The target was the flagellar hook protein FlgE.

Target sequence: MISSVLQSGVQGVKQNLQGMEKAATEIAKVGQPVEESGELRTVDDAVESIVDLKLYENGVKASAKVIKTADETLGTLLDIKA

Starting minibinder sequence: YEEAVASIMRRAERIGERVRGSSMEPRYEQAFRIAREIASVRAVSREHRRLILFVLRTLLSPMETFAEVAESS

Folding the sequences together gives this model.
Amino acid sequence: MISSVLQSGVQGVKQNLQGMEKAATEIAKVGQPVEESGELRTVDDAVESIVDLKLYENGVKASAKVIKTADETLGTLLDIKA
Amino acid sequence: YEEAVASIMRRAERIGERVRGSSMEPRYEQAFRIAREIASVRAVSREHRRLILFVLRTLLSPMETFAEVAESS
């Protein structure tokens, strides 16, 4: 069903954006102390987050294409007056 | 650096106009909120600044995609 596909695409965008947020936050902490004057975060600590950011970006794009396909199908069905 | 961040954020704001009123607006706003939080981070080293710009540019990509979807509706 088209509404089922649309919901799946929207959920995929939401989940992948949440992953991007987490990864982005970790990358942003590089070079800053953890909490107090403790350990500094390094670029090595961010490598996994950098990879994750790209993976989640790809997931958002793929999920958005699902939404686009559902919108095109719905728009075609609604375009009856042309 | 500060100009680059501001430029990216202005592009994000212009994208917001393209998605306004569409079903993609909540997804855009989620991505924009993340970008705004990242843009406010104080980056003191060149490597950290490069990473921040990388993140912001990467967040622009889904925002652009949301606008494209909104426009094709």
């Amino acid at each position: 069903m088209i509404s089922s596909v649309l919901q799946s695409g929207v959920q995929g965008v939401k989940q992948n954006l949440q992953g991007m947020e987490k990864a982005a936050t970790e990358i942003a902490k590089v070079g800053q102390p953890v909490e107090e004057s403790g350990e500094l975060r390094t670029v090595d600590d961010a490598v996994e987050s950098i990879v994750d950011l790209k993976l989640y970006e790809n997931g958002v794009k793929a999920s958005a294409k699902v939404i686009k396909t559902a919108d095109e199908t719905l728009g075609t069905l609604l375009d009856i007056k042309a | 650096y500060e100009e680059a961040v501001a430029s990216i954020m202005r592009r994000a704001e212009r994208i917001g106009e393209r998605v306004r009123g569409s079903s993609m607006e909540p997804r855009y706003e989620q991505a924009f909120r993340i970008a705004r939080e990242i843009a406010s981070v104080r980056a003191v080293s060149r490597e950290h600044r490069r990473l921040i710009l990388f993140v912001l540019r990467t967040l622009l990509s889904p925002m652009e995609t949301f606008a494209e979807v909104a426009e094709s509706s």

All structures and outcomes described here are computed predictions, untested by experiment.

## Mutant 1: positions 30 and 34

With glutamine 30 to arginine and isoleucine 34 to valine, predicted affinity rose above that of the starting design. On the binder's second helix, Gln30 had rested against target Leu17. Arg30 kept that contact, reached target Gln18 and formed a salt bridge with target Glu21, against which either residue at 34 packed. The charge pair was a plausible source of the gain, though this mutant alone could not separate the edits. It became the current lead.

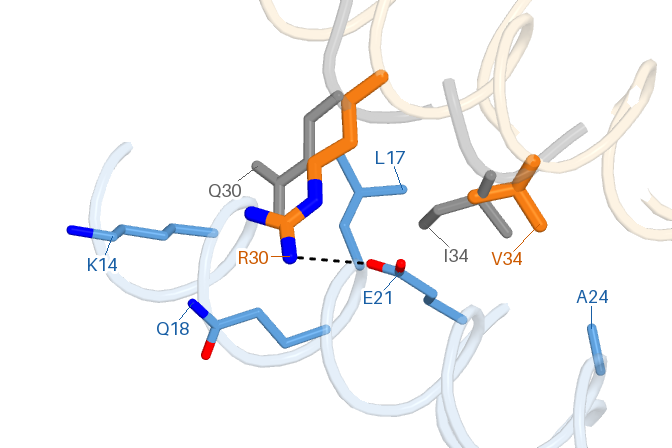
Glutamine 30 to arginine and isoleucine 34 to valine near target Leu17, Gln18 and Glu21, with old side chains gray, new ones orange and target residues blue. In every panel, a dashed line is a polar contact in that particular model; only those that persist from model to model count as bonds in the text.

## Mutant 2: positions 27 and 38

Arginine 27 to lysine with isoleucine 38 to arginine was predicted to impair binding severely. In the second helix, Arg27 had contacted target Val13, and Ile38 target Ala24. The mutant could not be placed reliably. A long, charged side chain facing a small nonpolar residue may have been costly, but neither edit was tested alone.

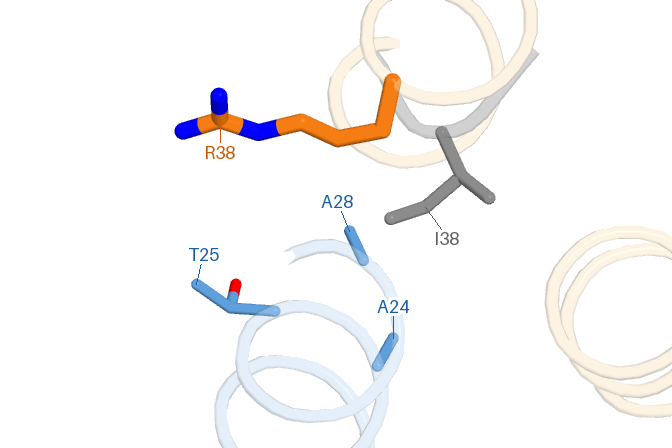
Isoleucine 38 to arginine, overlaid on the earlier design's pose, near target Ala24, Thr25 and Ala28.

## Mutant 3: position 23

Serine 23 to arginine left predicted binding essentially unaffected. The loop serine had no stable partner, whereas arginine formed a salt bridge with target Asp71. Exposed charge pairs often gain little over interacting with water, which may have applied here. The current lead was retained.

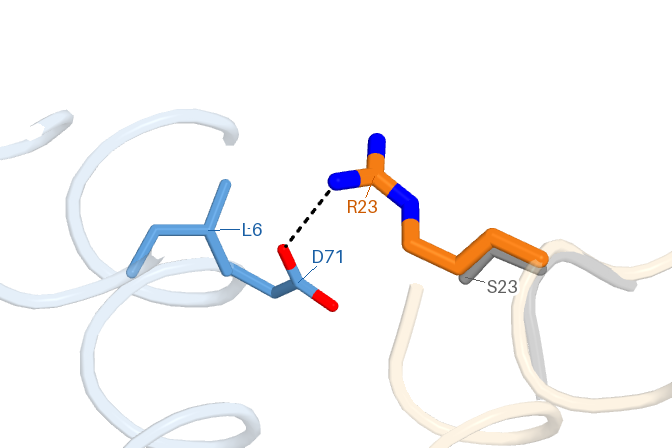
Serine 23 to arginine near target Leu6 and Asp71.

## Mutant 4: position 31

The outcome of alanine 31 to tryptophan was a large loss in modelled binding. Ala31, on the second helix, had only grazed target Leu17, and the mutant had no dependable bound arrangement. There was probably too little room for an indole ring, and alanine stayed.

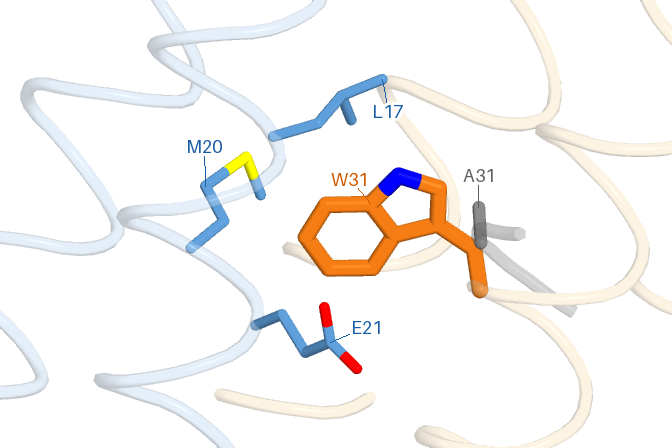
Alanine 31 to tryptophan near target Leu17, Met20 and Glu21.

## Mutant 5: position 69

With valine 69 to leucine, the binder was expected to bind about as well as the current lead. This third-helix position kept target Ala64 and Lys68 and added Ile67. Elsewhere, binder Arg27 moved from target Val13 to Lys81 and Ala82, while binder Ser61 and Pro62 lost target Lys61 and Val60, respectively. Gains and losses may have cancelled, and the edit was not kept.

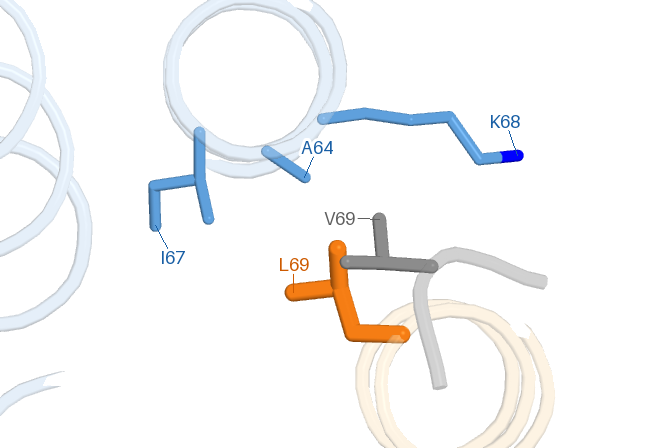
Valine 69 to leucine near target Ala64, Ile67 and Lys68.

## Mutant 6: positions 30 and 73

The computed change in binding for arginine 30 to proline with serine 73 to alanine was a decrease. No reliable complex emerged. Proline removed the side chain that had paired with target Glu21 and could also have distorted the second helix. The binder's terminal Ser73 had only brushed target Asp71, making proline the likelier, though unproven, cause.

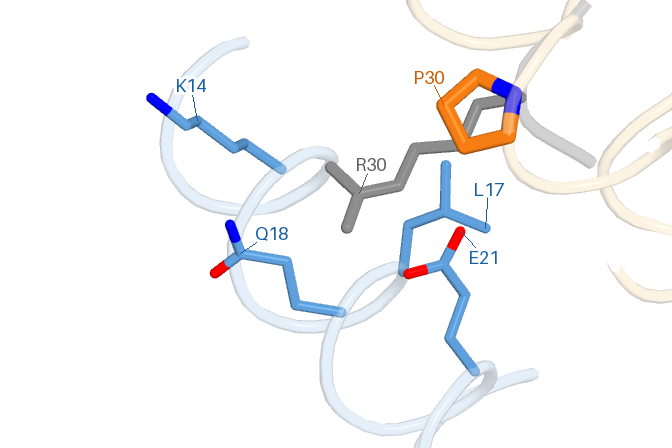
Arginine 30 to proline near target Leu17, Gln18 and Glu21.

## Mutant 7: position 30

Returning arginine 30 to glutamine took predicted affinity below that of the current lead. The mutant's placement was uncertain, but this single edit isolated the value of Arg30. Glutamine suits a helix well, so the loss probably reflected the missing charge and reach toward target Glu21. Arginine stayed.

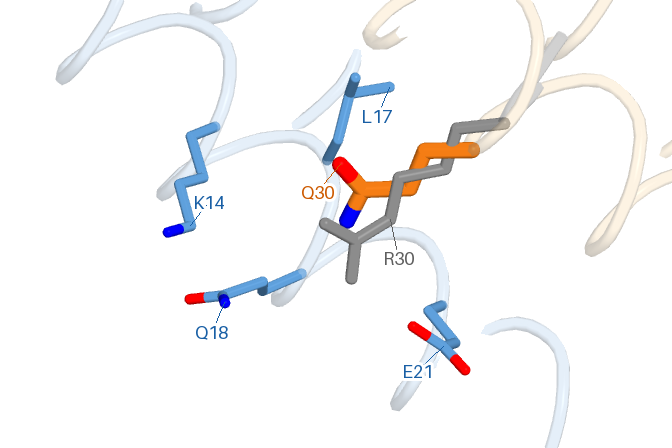
Arginine 30 to glutamine near target Leu17, Gln18 and Glu21.

## Mutant 8: positions 27 and 66

Arginine 27 to glutamate with phenylalanine 66 to glutamine brought a large predicted impairment, with no trustworthy binding geometry. Binder Arg27 had touched target Val13, while Phe66 on the third helix had covered target Val13, Leu17, Val60 and Ala64. A polar amide was probably a poor substitute for the ring on this hydrophobic patch, although the paired edits left the cause unsettled.

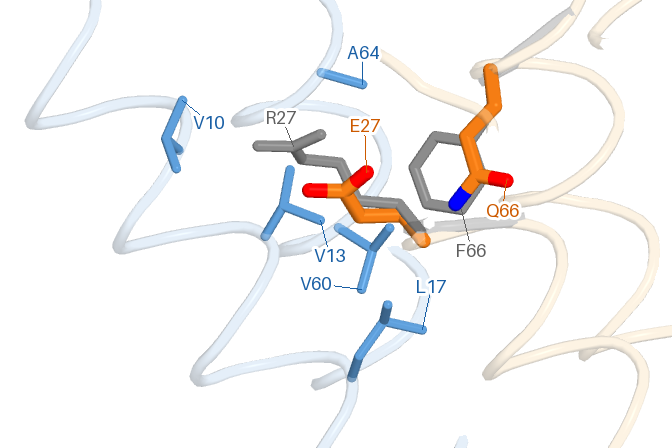
Arginine 27 to glutamate and phenylalanine 66 to glutamine, overlaid on the earlier design's pose, near target Val13, Leu17, Val60 and Ala64.

## Mutant 9: position 34

Valine 34 to isoleucine improved predicted binding. Both residues lay against target Glu21, and binder Ser72 lost its contact with target Lys68, so the contacts did not explain the gain. The extra methyl group may have filled the space more closely. This mutant became the current lead, differing from the start only by Arg30.

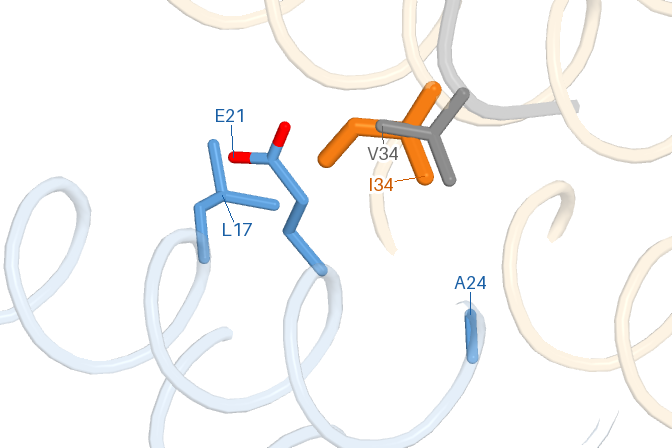
Valine 34 to isoleucine near target Leu17, Glu21 and Ala24.

## Mutant 10: positions 24 and 69

The result of methionine 24 to phenylalanine with valine 69 to tryptophan was a loss in modelled binding. Position 24 on the second helix, previously without a steady partner, reached target Ile67. Position 69 exchanged target Ala64 for Ile67, Lys68 and Asp71, and binder Ser73 lost its hydrogen bond to that aspartate. Two large rings may have crowded this end of the interface. Neither was kept.

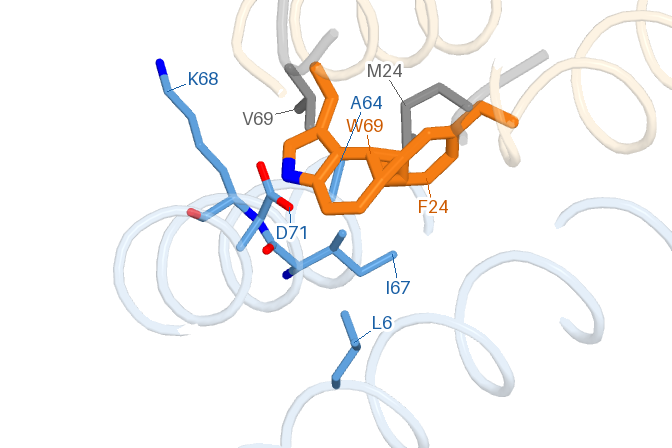
Valine 69 to tryptophan and methionine 24 to phenylalanine near target Ala64, Ile67, Lys68 and Asp71.

## Mutant 11: position 61

Serine 61 to histidine was predicted to make the design bind far worse. On the third helix, both residues packed against target Glu57 and hydrogen-bonded to it. Farther away, binder Phe54 lost target Ile50, and binder Ser73 lost its hydrogen bond to target Asp71. The rigid ring may have shifted the helix, but the local contacts did not account for so large a drop.

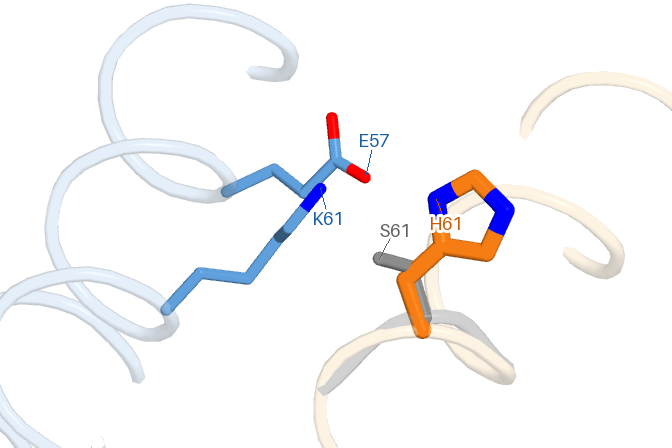
Serine 61 to histidine near target Glu57 and Lys61.

## Mutant 12: positions 37 and 62

For glutamate 37 to alanine with proline 62 to leucine, computed binding decreased sharply. Neither residue at 37, on the second helix, held a steady target contact. Leu62, on the third, met target Met20 and Val60 as proline had. Binder Ser61 lost its hydrogen bond to target Glu57, binder Phe54 lost target Lys54, and binder Arg27 traded target Val10 for Leu17. Leucine may have displaced its neighbours, though a role for Glu37 remained possible.

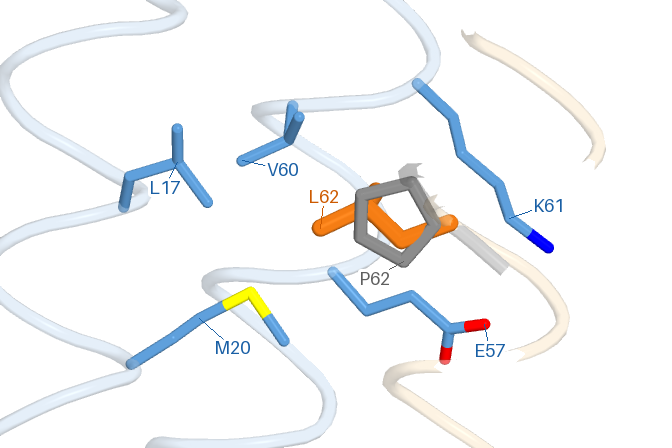
Proline 62 to leucine near target Met20, Glu57 and Val60.

## Mutant 13: position 48

With histidine 48 to isoleucine, predicted affinity fell far below that of the current lead. His48, early in the third helix, had packed against target Val30 and hydrogen-bonded to the target backbone at Ile27, Ala28 and Val30. An isoleucine side chain cannot make such bonds, which may explain why the mutant found no convincing position on the target.

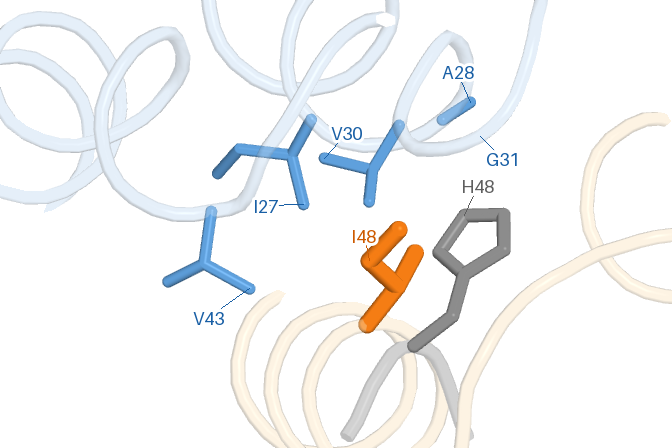
Histidine 48 to isoleucine, overlaid on the earlier design's pose, near target Ile27, Ala28 and Val30.

## Mutant 14: positions 27 and 62

Arginine 27 to glutamate with proline 62 to valine gave a predicted improvement in binding. Position 27 kept target Val13 and exchanged Val10 for Lys14, a sensible neighbour for an acid, although no salt bridge appeared. Val62 kept target Met20 and Val60 and added Glu57. Valine is more compact than leucine and supplies the backbone amide hydrogen that proline lacks, possibly steadying the helix. Binder Val44 and Val69 also gained target Val30 and Ile67, respectively. Both edits entered the current lead, their separate contributions unknown.

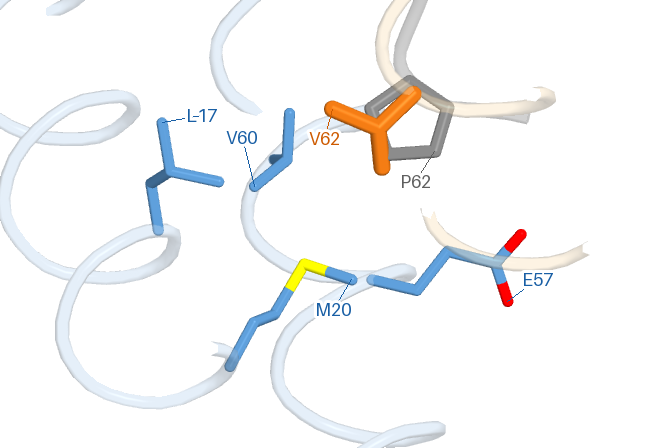
Proline 62 to valine near target Met20, Glu57 and Val60.

## Mutant 15: position 23

Serine 23 to arginine improved predicted binding in this background. Arg23 again formed a salt bridge with target Asp71 but now also lay against target Leu6, while binder Met24 reached target Ile67. That extra packing may explain the contrast with mutant 3. Binder positions 27, 34 and 62 had all changed since then, and removal of the nearby positive charge at 27 might have helped. This mutant became the current lead.

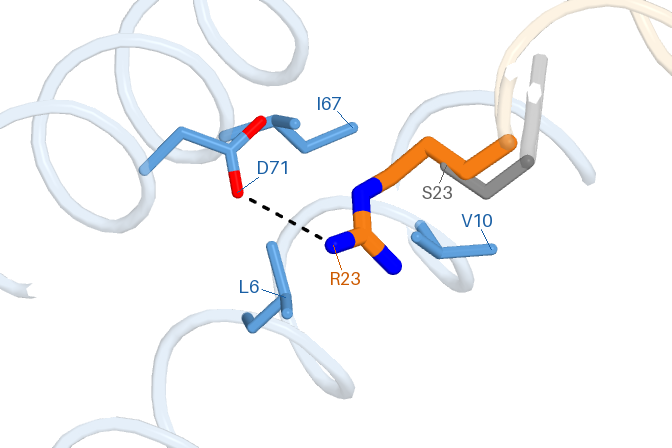
Serine 23 to arginine near target Leu6, Ile67 and Asp71.

## Mutant 16: position 54

The outcome of phenylalanine 54 to leucine was little change in modelled binding. On the third helix, the ring had rested on target Ile50 and Leu53, whereas leucine only skimmed Ile50. Binder Ser61 also lost its hydrogen bond to target Glu57. These contacts apparently contributed little here, but with no gain, Phe54 stayed.

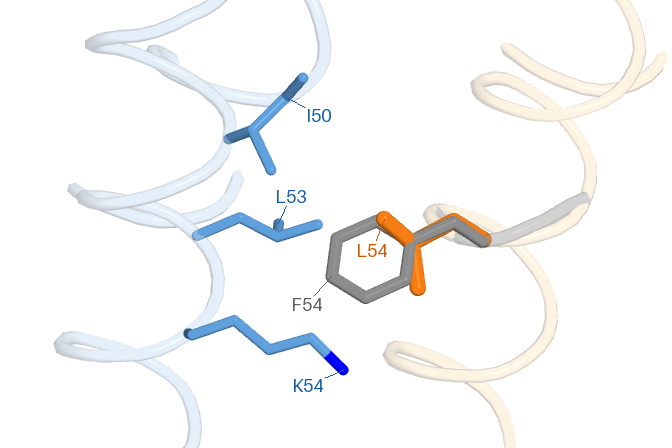
Phenylalanine 54 to leucine near target Ile50, Leu53 and Lys54.

## Mutant 17: position 61

With serine 61 to glutamate, the design was expected to bind much as before. Serine's hydrogen bonds to target Glu57 and Lys61 gave way to a salt bridge with that lysine and a close approach to the like-charged Glu57. Attraction and repulsion probably offset each other, and the edit was not kept.

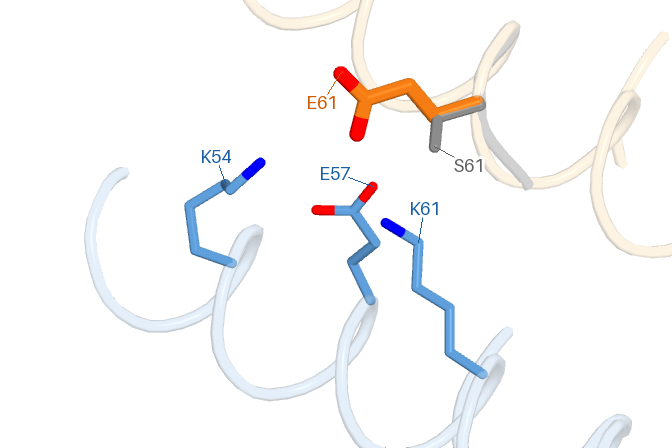
Serine 61 to glutamate near target Lys54, Glu57 and Lys61.

## The final design and what the predictions favored

Mutant 15 was the best design overall, with a confidently modelled interface and far better predicted binding than the start. It carried serine 23 to arginine, arginine 27 to glutamate, glutamine 30 to arginine and proline 62 to valine.

Final sequence: YEEAVASIMRRAERIGERVRGSRMEPEYERAFRIAREIASVRAVSREHRRLILFVLRTLLSVMETFAEVAESS

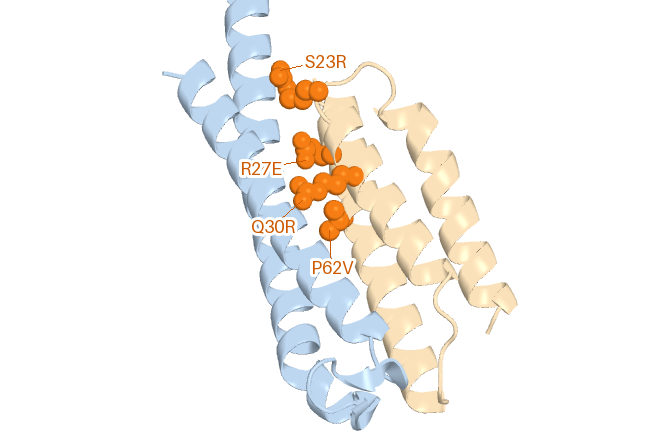
The final complex, with the target pale blue, the binder pale orange and side chains that differ from the start as orange spheres.

The predictions favored a binder that laid two helices along FlgE's nonpolar helical surface. Binder Phe66 covered target Val13, Leu17 and Val60, binder Val62 met target Met20, and binder Ile38, Leu51 and Val55 lined the region around target Ala24 and Ile27. Evidence for positions 38, 62 and 66 came only from paired edits, and 51 and 55 were never varied.

Around that core, the predictions favored specific polar partners: arginine at 30 for target Glu21, histidine at 48 for the target backbone near Ile27, and arginine at 23 for target Asp71, which helped only in the background where it also reached target Leu6. Isoleucine was preferred to valine at binder position 34, and Glu27 and Val62 were favored as a pair. Leucine at 54 or 69 and glutamate at 61 were tolerated without benefit.

The clearest things to avoid were bulky rings at binder positions 31 and 61 and the loss of Arg30 or His48. Paired edits also argued, less firmly, against arginine at 38, glutamine at 66, leucine at 62 combined with alanine at 37, and large aromatics at both 24 and 69.